Shaping a nanobody against a Legionella protein

The target is the probable Fe(2+)-trafficking protein of Legionella pneumophila: MSRTVFCCKLKQEAEGLEKQPFPGELGKKVFNEVSKQAWNMWLSHQTMLINEYRLNLIEARAREFLKEEMQKYFFGEGSEKPSGYKEIK

The starting binder is a nanobody: EVQLVESGGGLVQPGGSLTLSCAASGSTSDIEIMAWYRQAPGKKRELVAGININGNAFYMDSVKGRFTISRDNAKNSVYLQMNSLRAEDTAVYYCTAITPSWLFDPKGIYWGQGTLVTVSS

Folding the sequences together gives this model.
Amino acid sequence: MSRTVFCCKLKQEAEGLEKQPFPGELGKKVFNEVSKQAWNMWLSHQTMLINEYRLNLIEARAREFLKEEMQKYFFGEGSEKPSGYKEIK
Amino acid sequence: EVQLVESGGGLVQPGGSLTLSCAASGSTSDIEIMAWYRQAPGKKRELVAGININGNAFYMDSVKGRFTISRDNAKNSVYLQMNSLRAEDTAVYYCTAITPSWLFDPKGIYWGQGTLVTVSS
């Protein structure tokens, strides 16, 4: 049986991720508060961001931008995290 | 651990077409994105196209409308159909597999050895 979380994005209980997707506090928060369905929704949103901002995924700035956007997508607070962050060309 | 094997590179005339293939093996259940990068002599490696496990694709501007990325989940393979090729597309093309940890650890990106595409008139 898969684990269940109360998904902060869907506002309901749903199947959780099988494991913490990445290390650190954000990874733990996602593991505890984001469902598998919401994670897949984020992957679609991530693709849109990659296209819109022409992100090169091996660049640190692109990874930092996507981390910030992930926080906004799931938790609605990403615009206040790193206050000086700019969109990548 | 993921192993990637590219194929399909070669010499082609401007306006021609070529299909690149990449097969992944090993711990493939963790792969979120499969993508193609390219590196021309004297240039930085650049993202060409990618496709996530849900089939959502992204492309660099100069290849939109000319290149199509697709994947076959049963074979853990990704394909790049390259049409209307131009001299500027000449490069070594690298297959990549990207796991969710890549946002925090560059080791979350796996690379193939590359396949050469030459577009020459």

The site spans target helices carrying Trp39 to Asn51 and Arg63 to Met70, with loops around Phe22 and Leu57. The nanobody meets it through its three variable loops, CDR1 to CDR3, and part of its framework. Numbering is sequential along each chain and follows no antibody scheme. Every structure and binding outcome here comes from computation, not experiment. Each mutant is made from and compared with the baseline, the best binder so far.

The first mutant changes Glu32 to Asp in CDR1 and Pro100 to Trp in CDR3. Glu32 rests against target Leu43, and Pro100 against target Pro21 and Trp39. With both substitutions, the binder likely ranks alongside the baseline. Trp100 reaches target Trp39 and Leu43 while Asp32 only grazes the surface, so gains and losses may cancel.

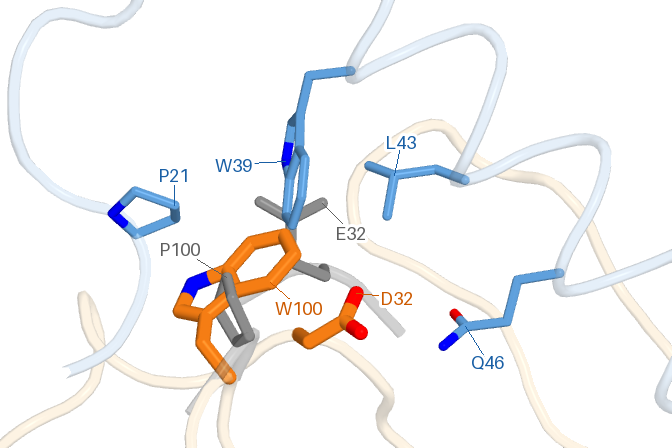
Pro100 to Trp and Glu32 to Asp, old side chains gray and new orange, with target Pro21, Trp39, Leu43 and Gln46 in blue. The close-ups each come from a single predicted structure, whose polar contacts are dashed; the description keeps to bonds found in a majority of the models.

Next come Phe58 to Leu in CDR2 and Ile98 to Arg in CDR3. Phe58 lies against target Ile50 and Leu57, and Ile98 brushes the latter. The modelled complex seems far more loosely bound. Leu58 meets target Thr47 instead, and framework contacts with target Asn56 and Ile58 disappear. A charge beside hydrophobic target Leu57 may be costly, though neither substitution is isolated.

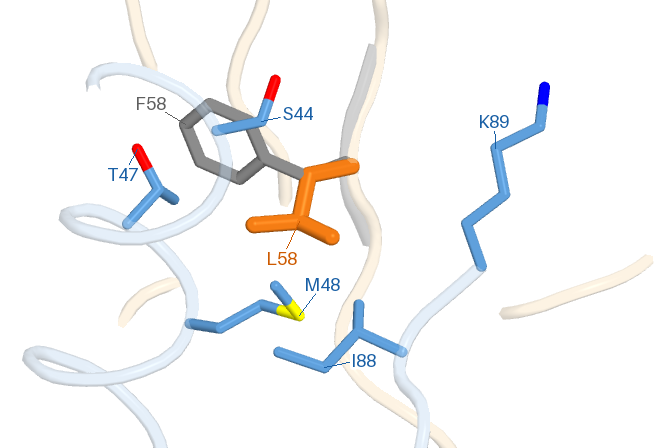
Phe58 to Leu, with the old binder overlaid on the new pose, near target Ser44, Thr47 and Met48.

Phe58 to Met is paired with Phe104 to Ile, replacing a CDR3 ring that touches target Phe22 and Lys67. With these in place, the binder is predicted to match the baseline. Met58 retains target Ile50 and Ile104 retains target Phe22, suggesting that other sizeable hydrophobic side chains can serve here.

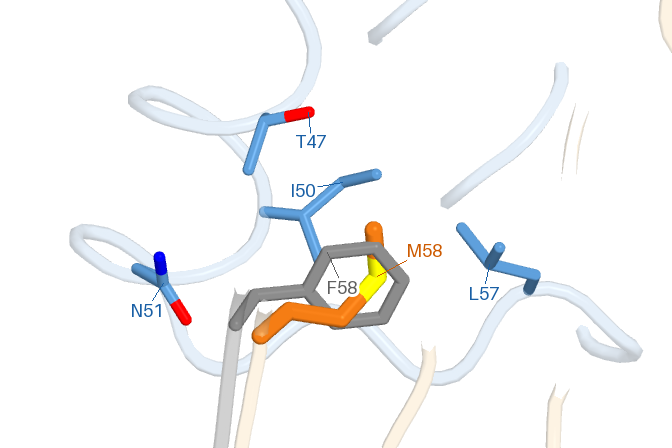
Phe58 to Met near target Thr47, Ile50 and Leu57.

In CDR2, Asn54 to Leu accompanies Ala57 to Asn. Asn54 hydrogen-bonds to the backbone of target Asn40, and the backbone of Ala57 to target Asn51. The predicted effect is a tighter hold, and this mutant becomes the baseline. Leu54 now leans on target Asn40, binder Ile53 meets target Leu43, and Asn57 keeps the backbone bond. Added packing may outweigh the lost hydrogen bond, but the credit belongs to the pair.

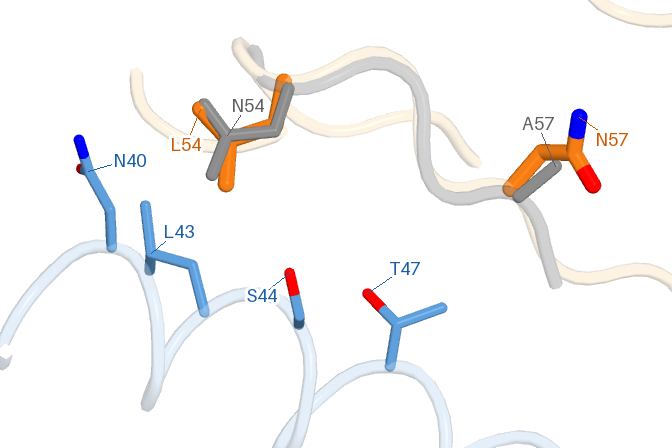
Asn54 to Leu and Ala57 to Asn near target Asn40, Leu43 and Thr47.

Asn52 to Tyr is combined with Phe104 to Ala. Asn52, in CDR2, hydrogen-bonds to target Thr47 and the backbone of target Leu43, while Phe104 touches target Phe22 and Lys67. The pair seems strongly unfavorable to predicted binding. No reliable bound arrangement emerges, so contacts cannot explain the result.

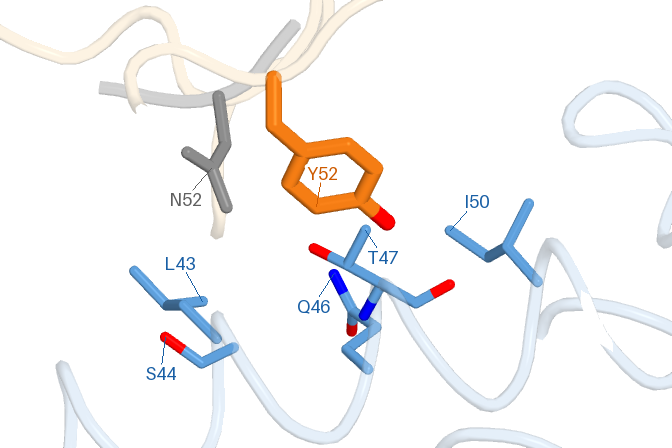
Asn52 to Tyr with target Leu43, Gln46 and Thr47.

Within CDR3, Pro100 to Asn comes with Trp102 to Ser. The proline contacts target Pro21 and Trp39, and the tryptophan covers target Leu57, Arg63 and Leu66. This mutant likely ranks level with the baseline. Both positions lose packing, but the Ser102 backbone bonds to target Arg63 and binder Phe104 gains target Met70, perhaps compensating.

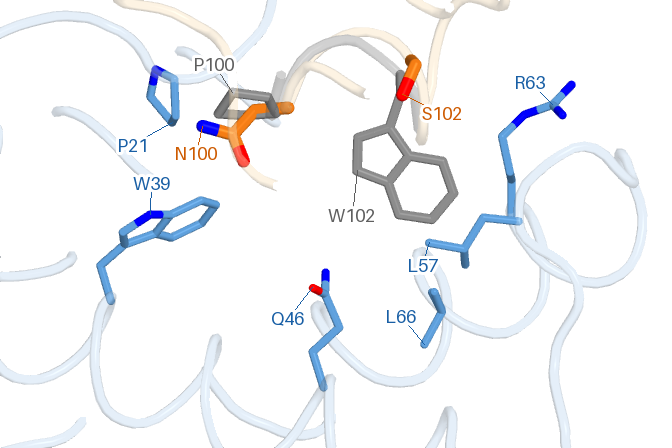
Trp102 to Ser and Pro100 to Asn near target Pro21, Trp39, Leu57 and Arg63.

Ile98 to Met and Trp102 to Phe alter two residues that both press on target Leu57 in this baseline. The modelled complex seems more tightly bound, and both substitutions are carried forward. Each keeps that contact, while Phe102 packs against target Arg63 and bonds to it through its own backbone. Having packing and a hydrogen bond together may help, though the share due to Met98 is unknown.

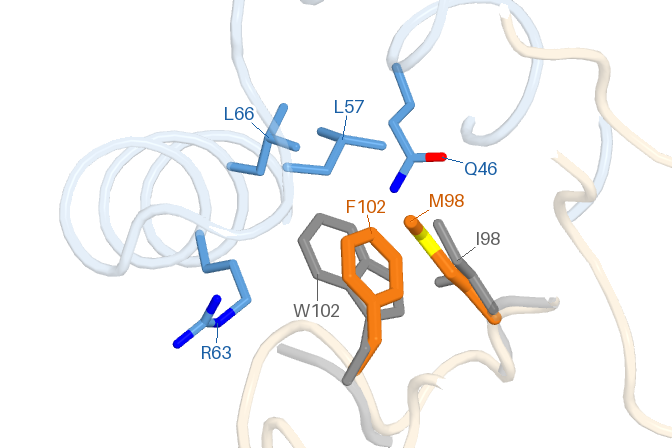
Trp102 to Phe and Ile98 to Met near target Leu57, Arg63 and Leu66.

Glu32 to Asp returns, together with Asn57 to Ala. Glu32 now hydrogen-bonds to target Trp39 and lies against it and Leu43, while the Asn57 backbone bonds to target Asn51. In the prediction, the binder appears to match the baseline. Asp32 keeps only target Leu43, hinting that the Trp39 bond is dispensable. Ala57 preserves the backbone bond, which needs no particular side chain.

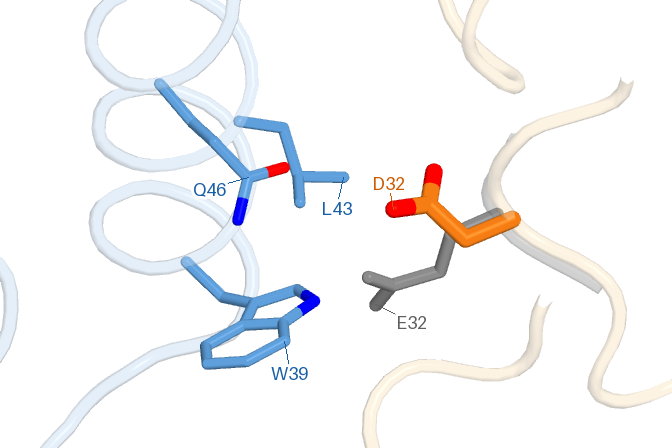
Glu32 to Asp near target Trp39, Leu43 and Gln46.

Glu32 to Arg replaces the same glutamate, and Phe104 to Tyr alters a ring now nestled among target Phe22, Leu26, Lys67 and Met70. The expected hold is looser. Arg32 makes only glancing contact, and Tyr104 loses target Leu26 and Met70. A long cation and an added hydroxyl may each suit these largely hydrophobic patches poorly.

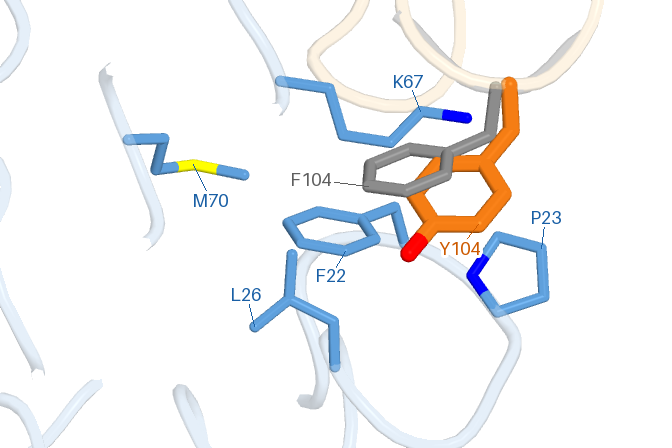
Phe104 to Tyr near target Phe22, Leu26, Lys67 and Met70.

Glu32 to Tyr and Phe58 to Gln change the residues facing target Trp39 and Leu43, and target Ile50 and Leu57, respectively. Together they seem highly unfavorable to computed binding. Tyr32 trades target Trp39 for a hydrogen bond to Gln46, and Gln58 loses target Leu57. Bulk at the first position or polarity at the second could be responsible.

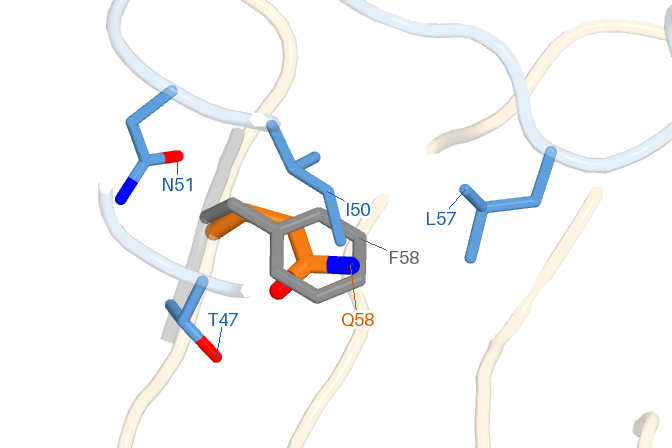
Phe58 to Gln near target Ile50 and Leu57.

Glu32 to Trp, alone, replaces the hydrogen-bond partner of target Trp39. The binder likely ranks far below the baseline. Trp32 still touches target Trp39 and Leu43, but binder Pro100 loses its contact with Trp39. The large ring plausibly crowds CDR3 out of place.

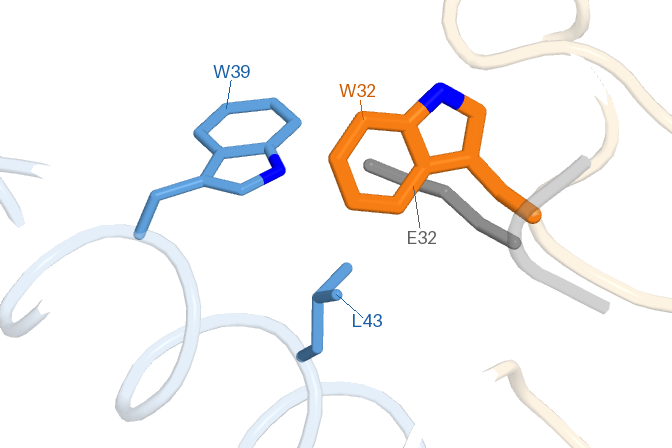
Glu32 to Trp near target Trp39 and Leu43.

Phe102 to Ile and Phe104 to Trp replace the rings lying against target Leu57 and Arg63 and in the target's Phe22 patch. The modelled complex seems more loosely bound. Ile102 keeps its backbone bond but no packing. Trp104 retains the old partners, yet binder Glu32 parts from target Trp39. Since serine is tolerated at 102 in an earlier pairing, a shift caused by the larger ring may contribute.

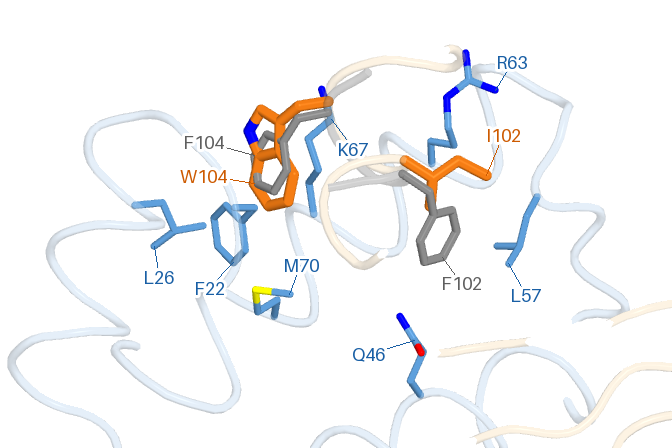
Phe104 to Trp and Phe102 to Ile near target Phe22, Leu57, Arg63 and Met70.

In CDR2, Asn52 to Leu is joined by Tyr59 to Ser. Asn52 bonds to target Leu43 and Thr47, whereas Tyr59 only skims target Asn51. The binder is predicted to underperform the baseline by a wide margin. Ser59 remains peripheral. Leu52 touches target Leu43, but its side chain cannot form hydrogen bonds, which is the likelier cause.

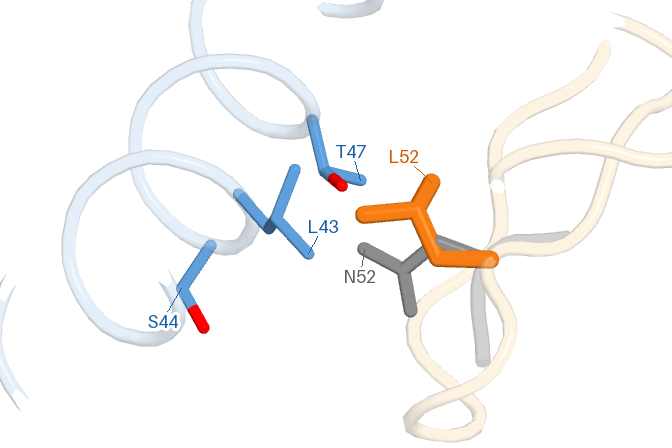
Asn52 to Leu near target Leu43, Ser44 and Thr47.

Glu32 to Trp is now paired with Leu54 to Ser, replacing residues that touch target Trp39 and Leu43, and target Asn40, respectively. The computed hold is much looser. Binder Pro100 again loses target Trp39, and Ser54 finds no lasting partner. Trp32 alone produces a large drop, so the serine's effect is unclear.

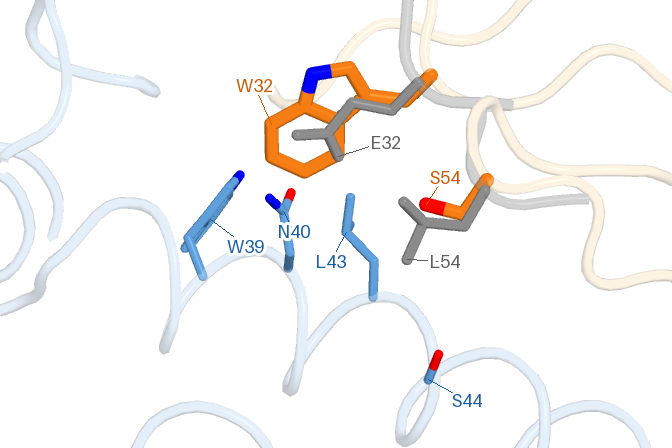
Glu32 to Trp and Leu54 to Ser near target Trp39, Asn40 and Leu43.

Asp30 to Ile in CDR1 comes with Leu103 to Phe in CDR3. Asp30 forms a salt bridge with target Lys19, and Leu103 contacts target Arg63 and Leu66. The pair seems inconsequential for predicted binding. The salt bridge is gone, but Phe103 spreads over target Phe22, Arg63, Lys67 and Met70, possibly offsetting the loss.

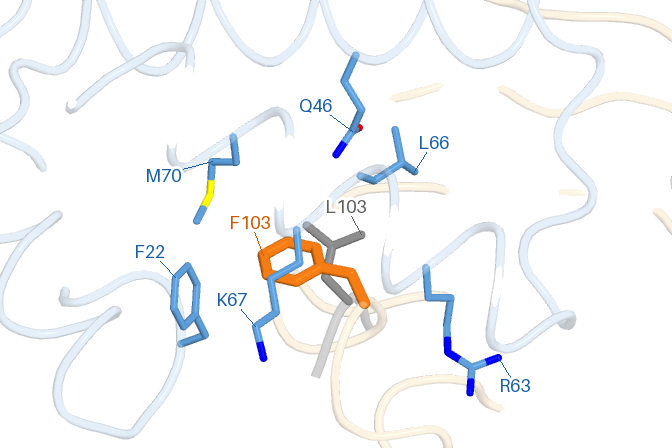
Leu103 to Phe near target Phe22, Arg63, Lys67 and Met70.

Asn52 to Val changes only the residue bonded to target Thr47 and the Leu43 backbone. This mutant likely ranks far beneath the baseline. Val52 touches both without hydrogen bonds, and the bonds from binder Glu32 to target Trp39 and binder Asn56 to target Ser44 also vanish. The asparagine appears to position the binder on this helix, consistent with the leucine and tyrosine mutants.

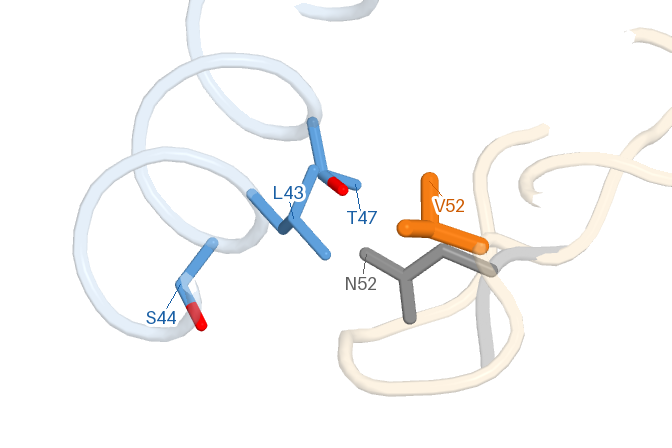
Asn52 to Val near target Leu43, Ser44 and Thr47.

Tyr59 to Ile replaces a side chain that scarcely reaches target Asn51. The modelled complex seems just as tightly bound. Ile59 is equally marginal, so this position probably contributes little.

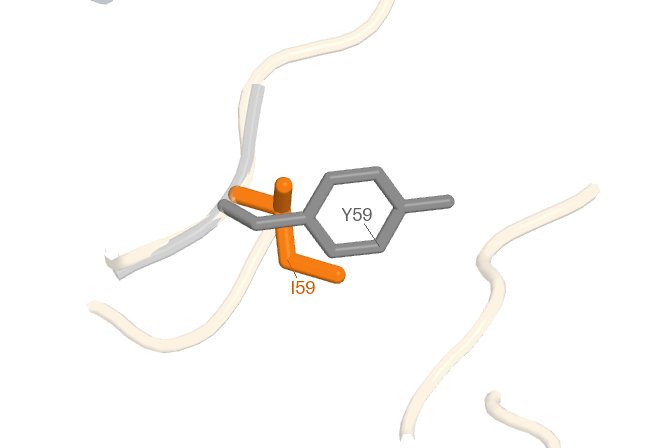
Tyr59 to Ile, with no target residue near enough to draw.

Glu32 to Ile exchanges the glutamate that bonds to target Trp39 and rests on Leu43. With it in place, the binder is predicted to outbind the baseline, and the substitution is kept. Ile32 contacts only target Leu43, so no added contact explains the gain. A compact hydrophobic side chain may suit that leucine, avoiding both a partly buried charge and the bulk of tryptophan, tyrosine or arginine.

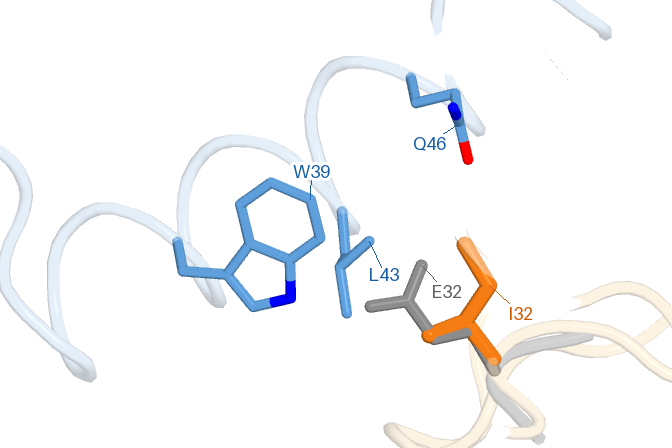
Glu32 to Ile near target Trp39, Leu43 and Gln46.

The best design overall carries Glu32 to Ile, Asn54 to Leu, Ala57 to Asn, Ile98 to Met and Trp102 to Phe. It is predicted to bind far better than the start, with a confidently modelled interface.

Its sequence is: EVQLVESGGGLVQPGGSLTLSCAASGSTSDIIIMAWYRQAPGKKRELVAGINILGNNFYMDSVKGRFTISRDNAKNSVYLQMNSLRAEDTAVYYCTAMTPSFLFDPKGIYWGQGTLVTVSS

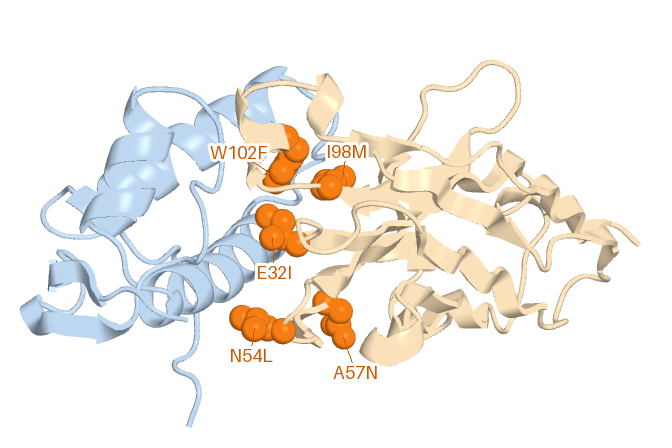
The final complex, with the target pale blue, the binder pale orange and the changed side chains as orange spheres.

The predictions favor a polar anchor amid hydrophobic packing. The anchor is binder Asn52, bonded to target Leu43 and Thr47. Around it they favor a compact hydrophobic residue at binder position 32 and, as parts of paired substitutions, Leu54 against target Asn40, and Met98 and Phe102 against target Leu57. Binder positions 58 and 104 suit phenylalanine, facing target Ile50 and the Phe22 patch, although methionine and isoleucine, respectively, are tolerated together. Framework Tyr37, Asp61 and Trp111 engage the target loop from Arg54 to Ile58, but their importance is untested. Binder positions 57 and 59 appear permissive.

The predictions argue most clearly against removing the hydrogen bonds of Asn52 or placing a bulky ring at 32. On the weaker evidence of paired substitutions, they also disfavor arginine at 32 or 98, leucine or glutamine at 58, isoleucine at 102, and alanine, tyrosine or tryptophan at 104.